Client: The target is a CheW-like domain-containing protein from Pseudomonadota: MIRLVLLKVDGQTYALHLEAVDRILRMVEVTPLPGAPDVVEGVVNIQGEVVPVVSIRRRLGLTHRAVGVSDSLVVARARTRRLAIIAESVLGVVERPADAVVSTSDIARGIQHIEGVLKTSDGLVLIHDLDRFFSPEEEQSLDLALERG

The starting antibody Fv, numbered sequentially along its heavy (HC) and light (LC) chains, is: VH: EVQLQESGPSLVKPSQTLSLTCSVTGDSITNDYWSWIRKFPGNKLEYMGYIFLSDMPIYHPSLKSRISITRDTSKNQYYLQLNSVTTEDTATYYCARGASEYWGQGTSVTVSS VL: DIVLTQSPATLSVTPGDSVSLSCRASQSIYKELHWYQQKSHESPRLLIKYASTLESGIPSRFSGSGSGTDFTLSINSVETEDFGMYFCQQSEDVLSTFGGGTKLEIK

Co-folded model of the target and the binder:
Amino acid sequence: MIRLVLLKVDGQTYALHLEAVDRILRMVEVTPLPGAPDVVEGVVNIQGEVVPVVSIRRRLGLTHRAVGVSDSLVVARARTRRLAIIAESVLGVVERPADAVVSTSDIARGIQHIEGVLKTSDGLVLIHDLDRFFSPEEEQSLDLALERG
Amino acid sequence: EVQLQESGPSLVKPSQTLSLTCSVTGDSITNDYWSWIRKFPGNKLEYMGYIFLSDMPIYHPSLKSRISITRDTSKNQYYLQLNSVTTEDTATYYCARGASEYWGQGTSVTVSS
Amino acid sequence: DIVLTQSPATLSVTPGDSVSLSCRASQSIYKELHWYQQKSHESPRLLIKYASTLESGIPSRFSGSGSGTDFTLSINSVETEDFGMYFCQQSEDVLSTFGGGTKLEIK
């Protein structure tokens, strides 16, 4: 059994594993981080920790949209670091048996950060793998930018 | 080993606020989502809403204007507040973990003058 | 708003009979349907999850079937301990809903 947090981004529903999410916060002003990868909006301070803010919209190559004051900031853990993800809204949590997920090995190999797809009554939901959110090059650029900031 | 226990008043007057506590043992309330469910006279069940993570509640639309679900992680407790109650809020109230795998014993609440 | 309609509302049987309880969803919920038993003065007990998976500790005389909109809970050879209320619940949506229940009572 898996538990998924459903997020709305650009009218589409995406998912993260509930166990990977630390908190959901109201959007706050993001401090720019020079030298960071394009998918990084900047950084925020969360209880003394500098956390990179990333955009699913930019990762997917969707049209640019200014971050709204009513957006949510989803703080989550990846293997290498904590991230904050911008979402238009958080819909809630669903539970599914693991075999309800169609893995990326069964559908498409060109989507590196997608763990799998869940079919729902409202359409397909992409489950994001935060451990694979960044390319190796993006990880290096982010590390360098954080060291200088 | 997860156990949930409801506590609070058994009688509330109309127009007052119903306040209930769920005490959780055997698991941390930070690890899952935690629900309030009620059973009306006549055996109808209503899923009122839940809270997950630090303070992200999800509410049934019909209750959204008067319900609040909150938590206190230091006490491992979460709470229901239902404002402006009427006799139609008379029910047995349950706390539950997840999609309702684990239920508390329930607490009977009567709304009456 | 996914409505679950349970039928019949009441089912009167003699111990040893086999019975089927129906739950119908207003839209497809795939296999995201769960069955609960509730006896007088007790909390609901999960019997079947995801339409057909028997919960640990539940007698094998209970079984579930269906997908999409039509679901069935079957009890093979009803025992005296089986009398009580039975509810279905959908978890396809972020907010669950319950059926109206079926009362299983002794004839």

Consultant: All structures and binding effects here are a model's predictions, not measurements.

Client: What does HC Y33W + LC V94D do?

Consultant: It is predicted to weaken binding greatly. In the reference, our starting design, HC Y33 lies against target V93 and hydrogen-bonds to E95, while LC V94 touches target L91 and G92. The mutant cannot be placed reliably. Losing the hydroxyl or putting a charge beside leucine could each be responsible.

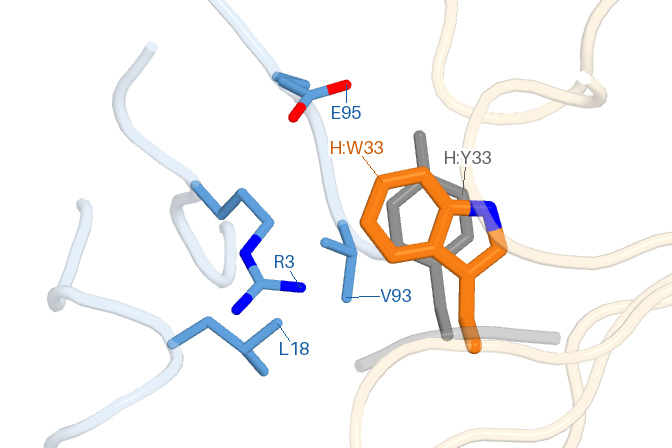
HC Y33W near target R3, V93 and E95, with the old side chain gray, the new one orange and the target's residues blue. Each close-up shows one of several predicted models, with close polar atoms joined by dashes; the description keeps to bonds found in a majority of the models.

Client: And LC V94F alone?

Consultant: The modelled interaction gets much weaker. Phenylalanine meets the same target residues as valine, L91 and G92, so the contacts don't explain the drop. Perhaps the ring is too bulky here.

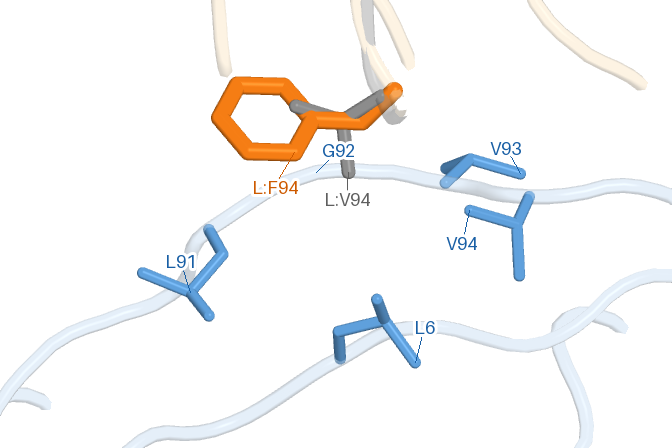
LC V94F beside target L91 and G92.

Client: How about HC F52W + S54T + D55Y?

Consultant: This mutant is predicted to bind far worse, with no dependable pose. In CDR-H2, F52 fills a hydrophobic patch of target V5, I24, V90, G92 and V93, while S54 and D55 only graze target R23 and I24. Tryptophan may overfill the patch, but all three side chains grow, so the cause is uncertain.

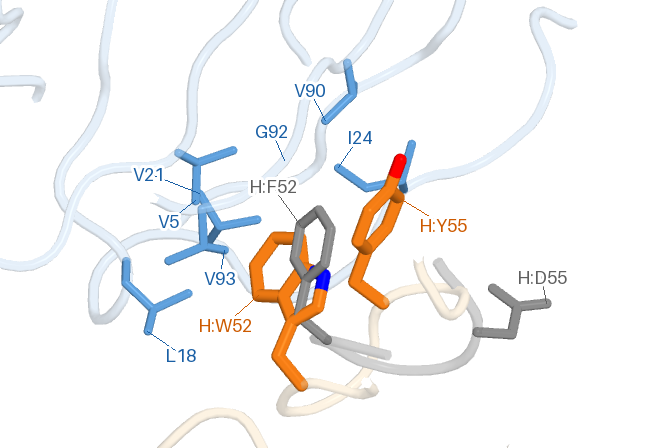
HC F52W and D55Y with target V5, I24, V90 and V93.

Client: What about HC E101Q?

Consultant: Predicted binding is essentially unchanged. Neither side chain makes lasting contact with the target, which probably explains why the charge matters little. HC L53 loses touch with target R23 at no apparent cost. The reference stays.

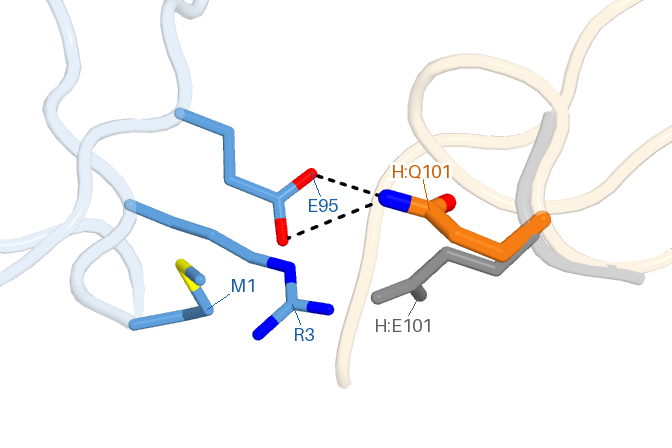
HC E101Q with target M1, R3 and E95.

Client: And HC F52D + LC Y30H + LC D93S?

Consultant: That is computed to be highly unfavorable, and the model finds no convincing arrangement. Aspartate should suit the hydrophobic patch around HC F52 poorly. However, the mutant also replaces LC Y30, which touches target T120 and S121, and LC D93, which brushes target V94, so no single mutation can be blamed.

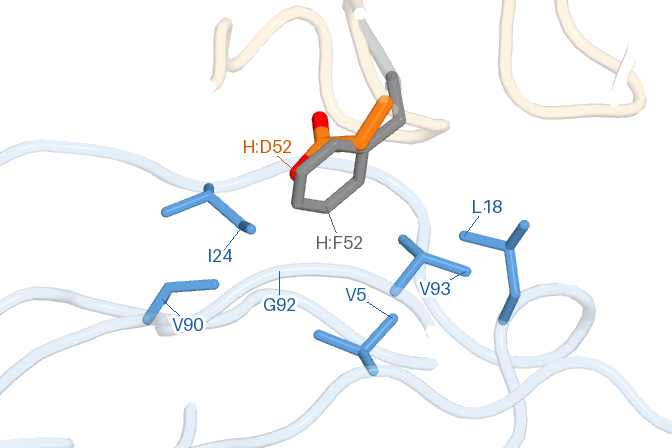
HC F52D, laid onto the reference pose, with target V5, I24, V90 and V93.

Client: What happens with HC D32F + Y33L?

Consultant: Binding is predicted to weaken sharply, and the pose becomes uncertain. These CDR-H1 residues serve opposite charges: D32 forms a salt bridge with target R3, and Y33 hydrogen-bonds to target E95. Nonpolar replacements can do neither, a likely reason for the loss.

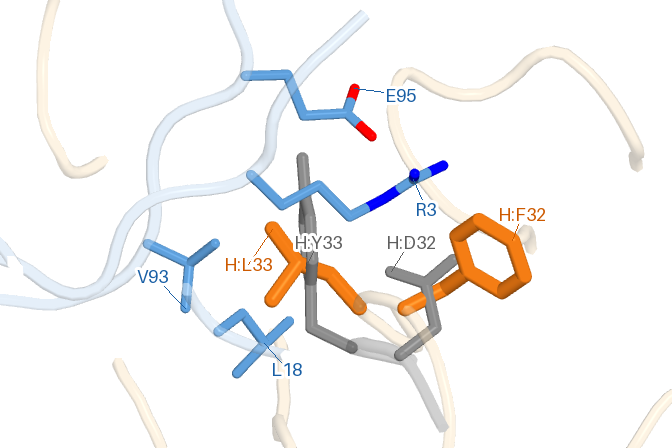
HC D32F and Y33L, laid onto the reference pose, near target R3, V93 and E95.

Client: And LC E92Y?

Consultant: The modelled interaction becomes far weaker. In CDR-L3, E92 forms a salt bridge with target R96 and hydrogen-bonds to target S121. Tyrosine keeps the backbone bond to R96, rests against R96, T120 and S121, and bonds to T120's backbone, while LC Y30 loses its own bond there. HC F52 and L53 also lose some contact. The ring apparently cannot make up for the carboxylate.

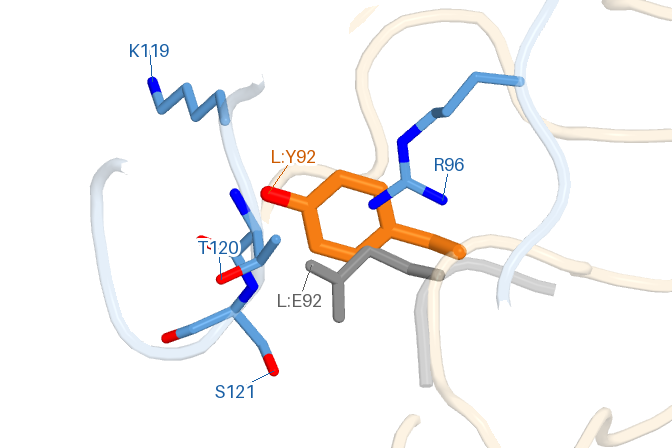
LC E92Y among target R96, T120 and S121.

Client: How does LC Y30K + S91A fare?

Consultant: It is predicted to bind much worse. Lysine still touches target T120, but lacks tyrosine's bond to that backbone and its contact with S121. Alanine preserves the backbone bond from LC position 91 to target R96. The lost contacts need not be the cause: a positive charge near target K119, or the smaller residue at 91, might matter instead.

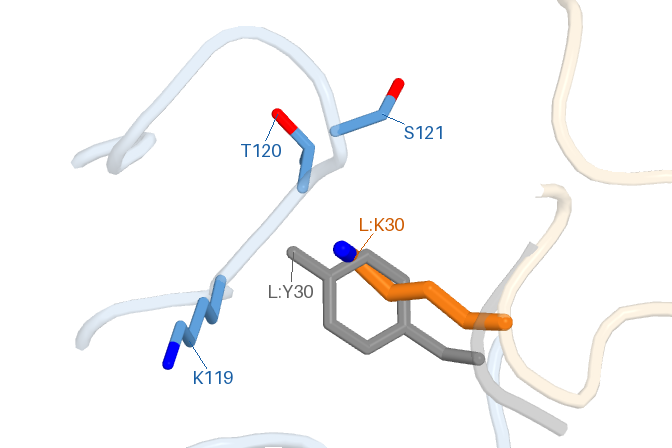
LC Y30K near target K119, T120 and S121.

Client: And LC S91V + E92Q + V94S?

Consultant: The combination is computed to be unfavorable. Both backbone bonds to target R96 survive, but glutamine gives up the salt bridge and the bonds to target S121, and serine no longer reaches target L91. LC D93 picks up a bond to S121, while HC D32, L53 and A99 each lose a contact. This again suggests a need for charge at LC 92, without isolating it.

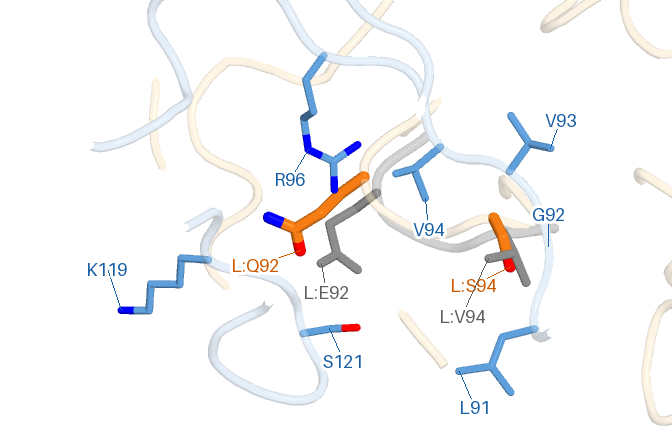
LC E92Q and V94S with target L91, G92, R96 and S121.

Client: What does HC M56F do?

Consultant: It is predicted to strengthen binding, and becomes the reference. Like methionine, phenylalanine sits against target I24 and V90, while HC L53 loses contact with target R23. With no new partners, the gain may come from a broader, stiffer side chain covering these hydrophobic residues more fully.

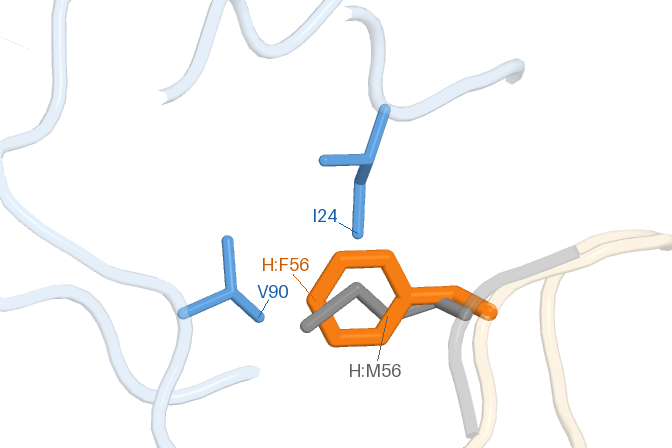
HC M56F against target I24 and V90.

Client: What about LC Y30I + E32N on that background?

Consultant: The modelled interaction gets stronger, so both mutations carry forward. Isoleucine touches target T120 without tyrosine's hydrogen bond, and asparagine stays against target R96 without glutamate's salt bridge. LC Y50 gains a bond to the backbone of target E95. The contacts don't readily explain the gain, but both lost interactions appear dispensable. Target R96 may need only LC E92 as its charged partner.

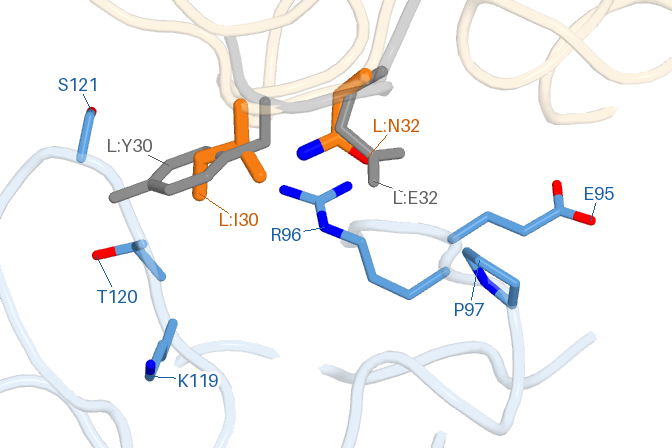
LC Y30I and E32N near target R96 and T120.

Client: And HC N31R + HC L53A + LC S91I?

Consultant: This mutant is predicted to bind better and is the new reference. HC 31 has no persistent target contact before or after. HC A53 gives up leucine's contacts with target L18 and V21, keeps I24 and touches R23. LC I91 retains the backbone bond to target R96. HC Y33 gains contact with target R3 and E95, including a hydrogen bond to E95, while LC Y50 loses target M1 and its E95 bond. The heavy chain may seat more snugly, though no one mutation can be credited.

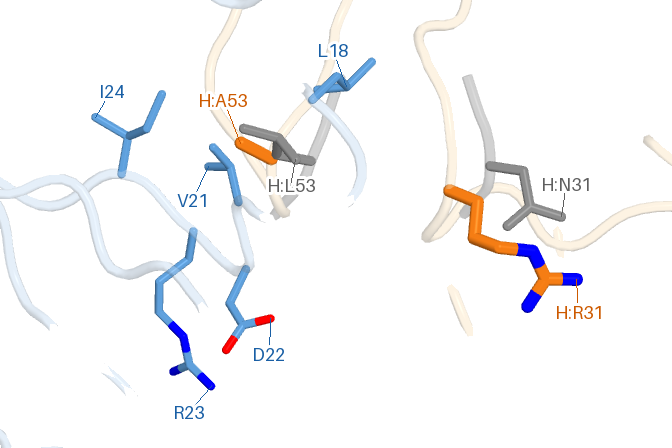
HC L53A and N31R with target L18, V21, R23 and I24.

Client: How about LC D93G?

Consultant: It is computed to be about neutral, so the reference stays. Aspartate and glycine both merely skim target V94, suggesting this side chain contributes little.

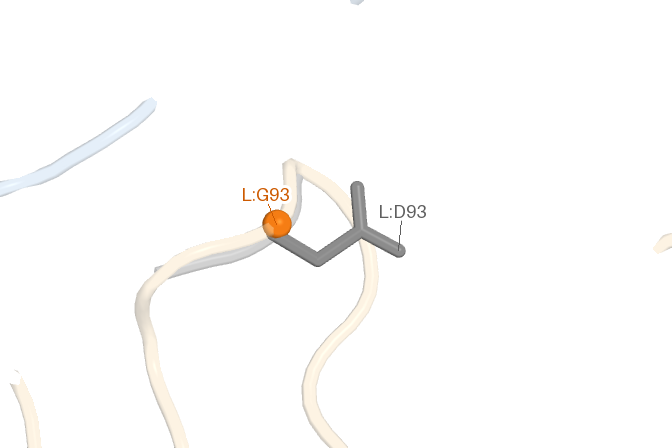
LC D93G, with no target residue close enough to be drawn.

Client: And HC T30A + S54G + A99S?

Consultant: Predicted binding hardly moves, and these mutations are not kept. Position 30 makes no regular target contact either way. G54 loses serine's bond to the backbone of target D22 and most contact with R23, but HC A53 gains a backbone-to-backbone bond with target I24. S99 bonds to target E95, as A99's backbone did. Losses and gains may cancel.

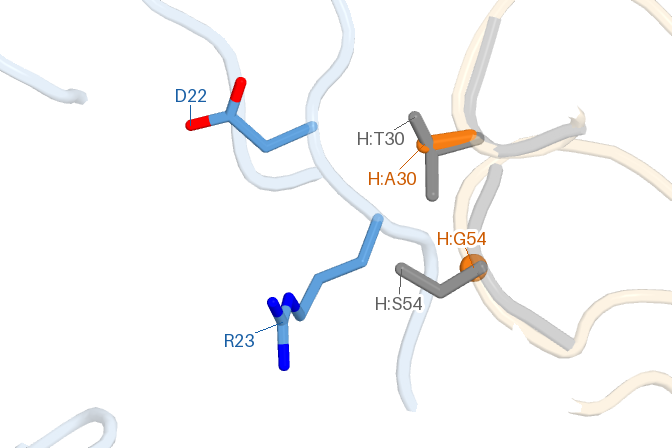
HC S54G and T30A near target D22 and R23.

Client: Which design is best overall?

Consultant: The one with HC N31R + L53A + M56F and LC Y30I + E32N + S91I. It has a confidently modelled interface and is predicted to bind far better than the start: VH: EVQLQESGPSLVKPSQTLSLTCSVTGDSITRDYWSWIRKFPGNKLEYMGYIFASDFPIYHPSLKSRISITRDTSKNQYYLQLNSVTTEDTATYYCARGASEYWGQGTSVTVSS VL: DIVLTQSPATLSVTPGDSVSLSCRASQSIIKNLHWYQQKSHESPRLLIKYASTLESGIPSRFSGSGSGTDFTLSINSVETEDFGMYFCQQIEDVLSTFGGGTKLEIK

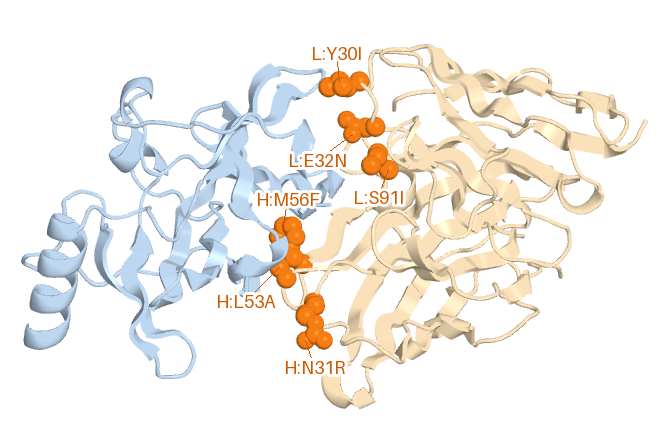
The final complex, with the target pale blue, the binder pale orange and side chains that differ from the start as orange spheres.

Client: What does this target want from a binder?

Consultant: The predictions favor phenylalanines at HC 52 and 56, covering the target's hydrophobic patch around I24. They favor matched partners for the target's charges: HC D32 for R3, HC Y33 for E95, and LC E92 for R96 and neighboring S121. HC Y50 and A99 and LC 91 add hydrogen bonds involving backbone atoms, and compact LC V94 suits target L91 and G92.

In combination, the predictions also favor isoleucine at LC 30 and 91, asparagine at LC 32, and alanine at HC 53 alongside HC R31. HC 101 and LC 93 look tolerant. The clearest things to avoid are aromatic replacements at LC 92 and 94. Replacing HC D32, Y33 or F52, or putting lysine at LC 30, also looks risky, though that evidence comes only from combined mutations.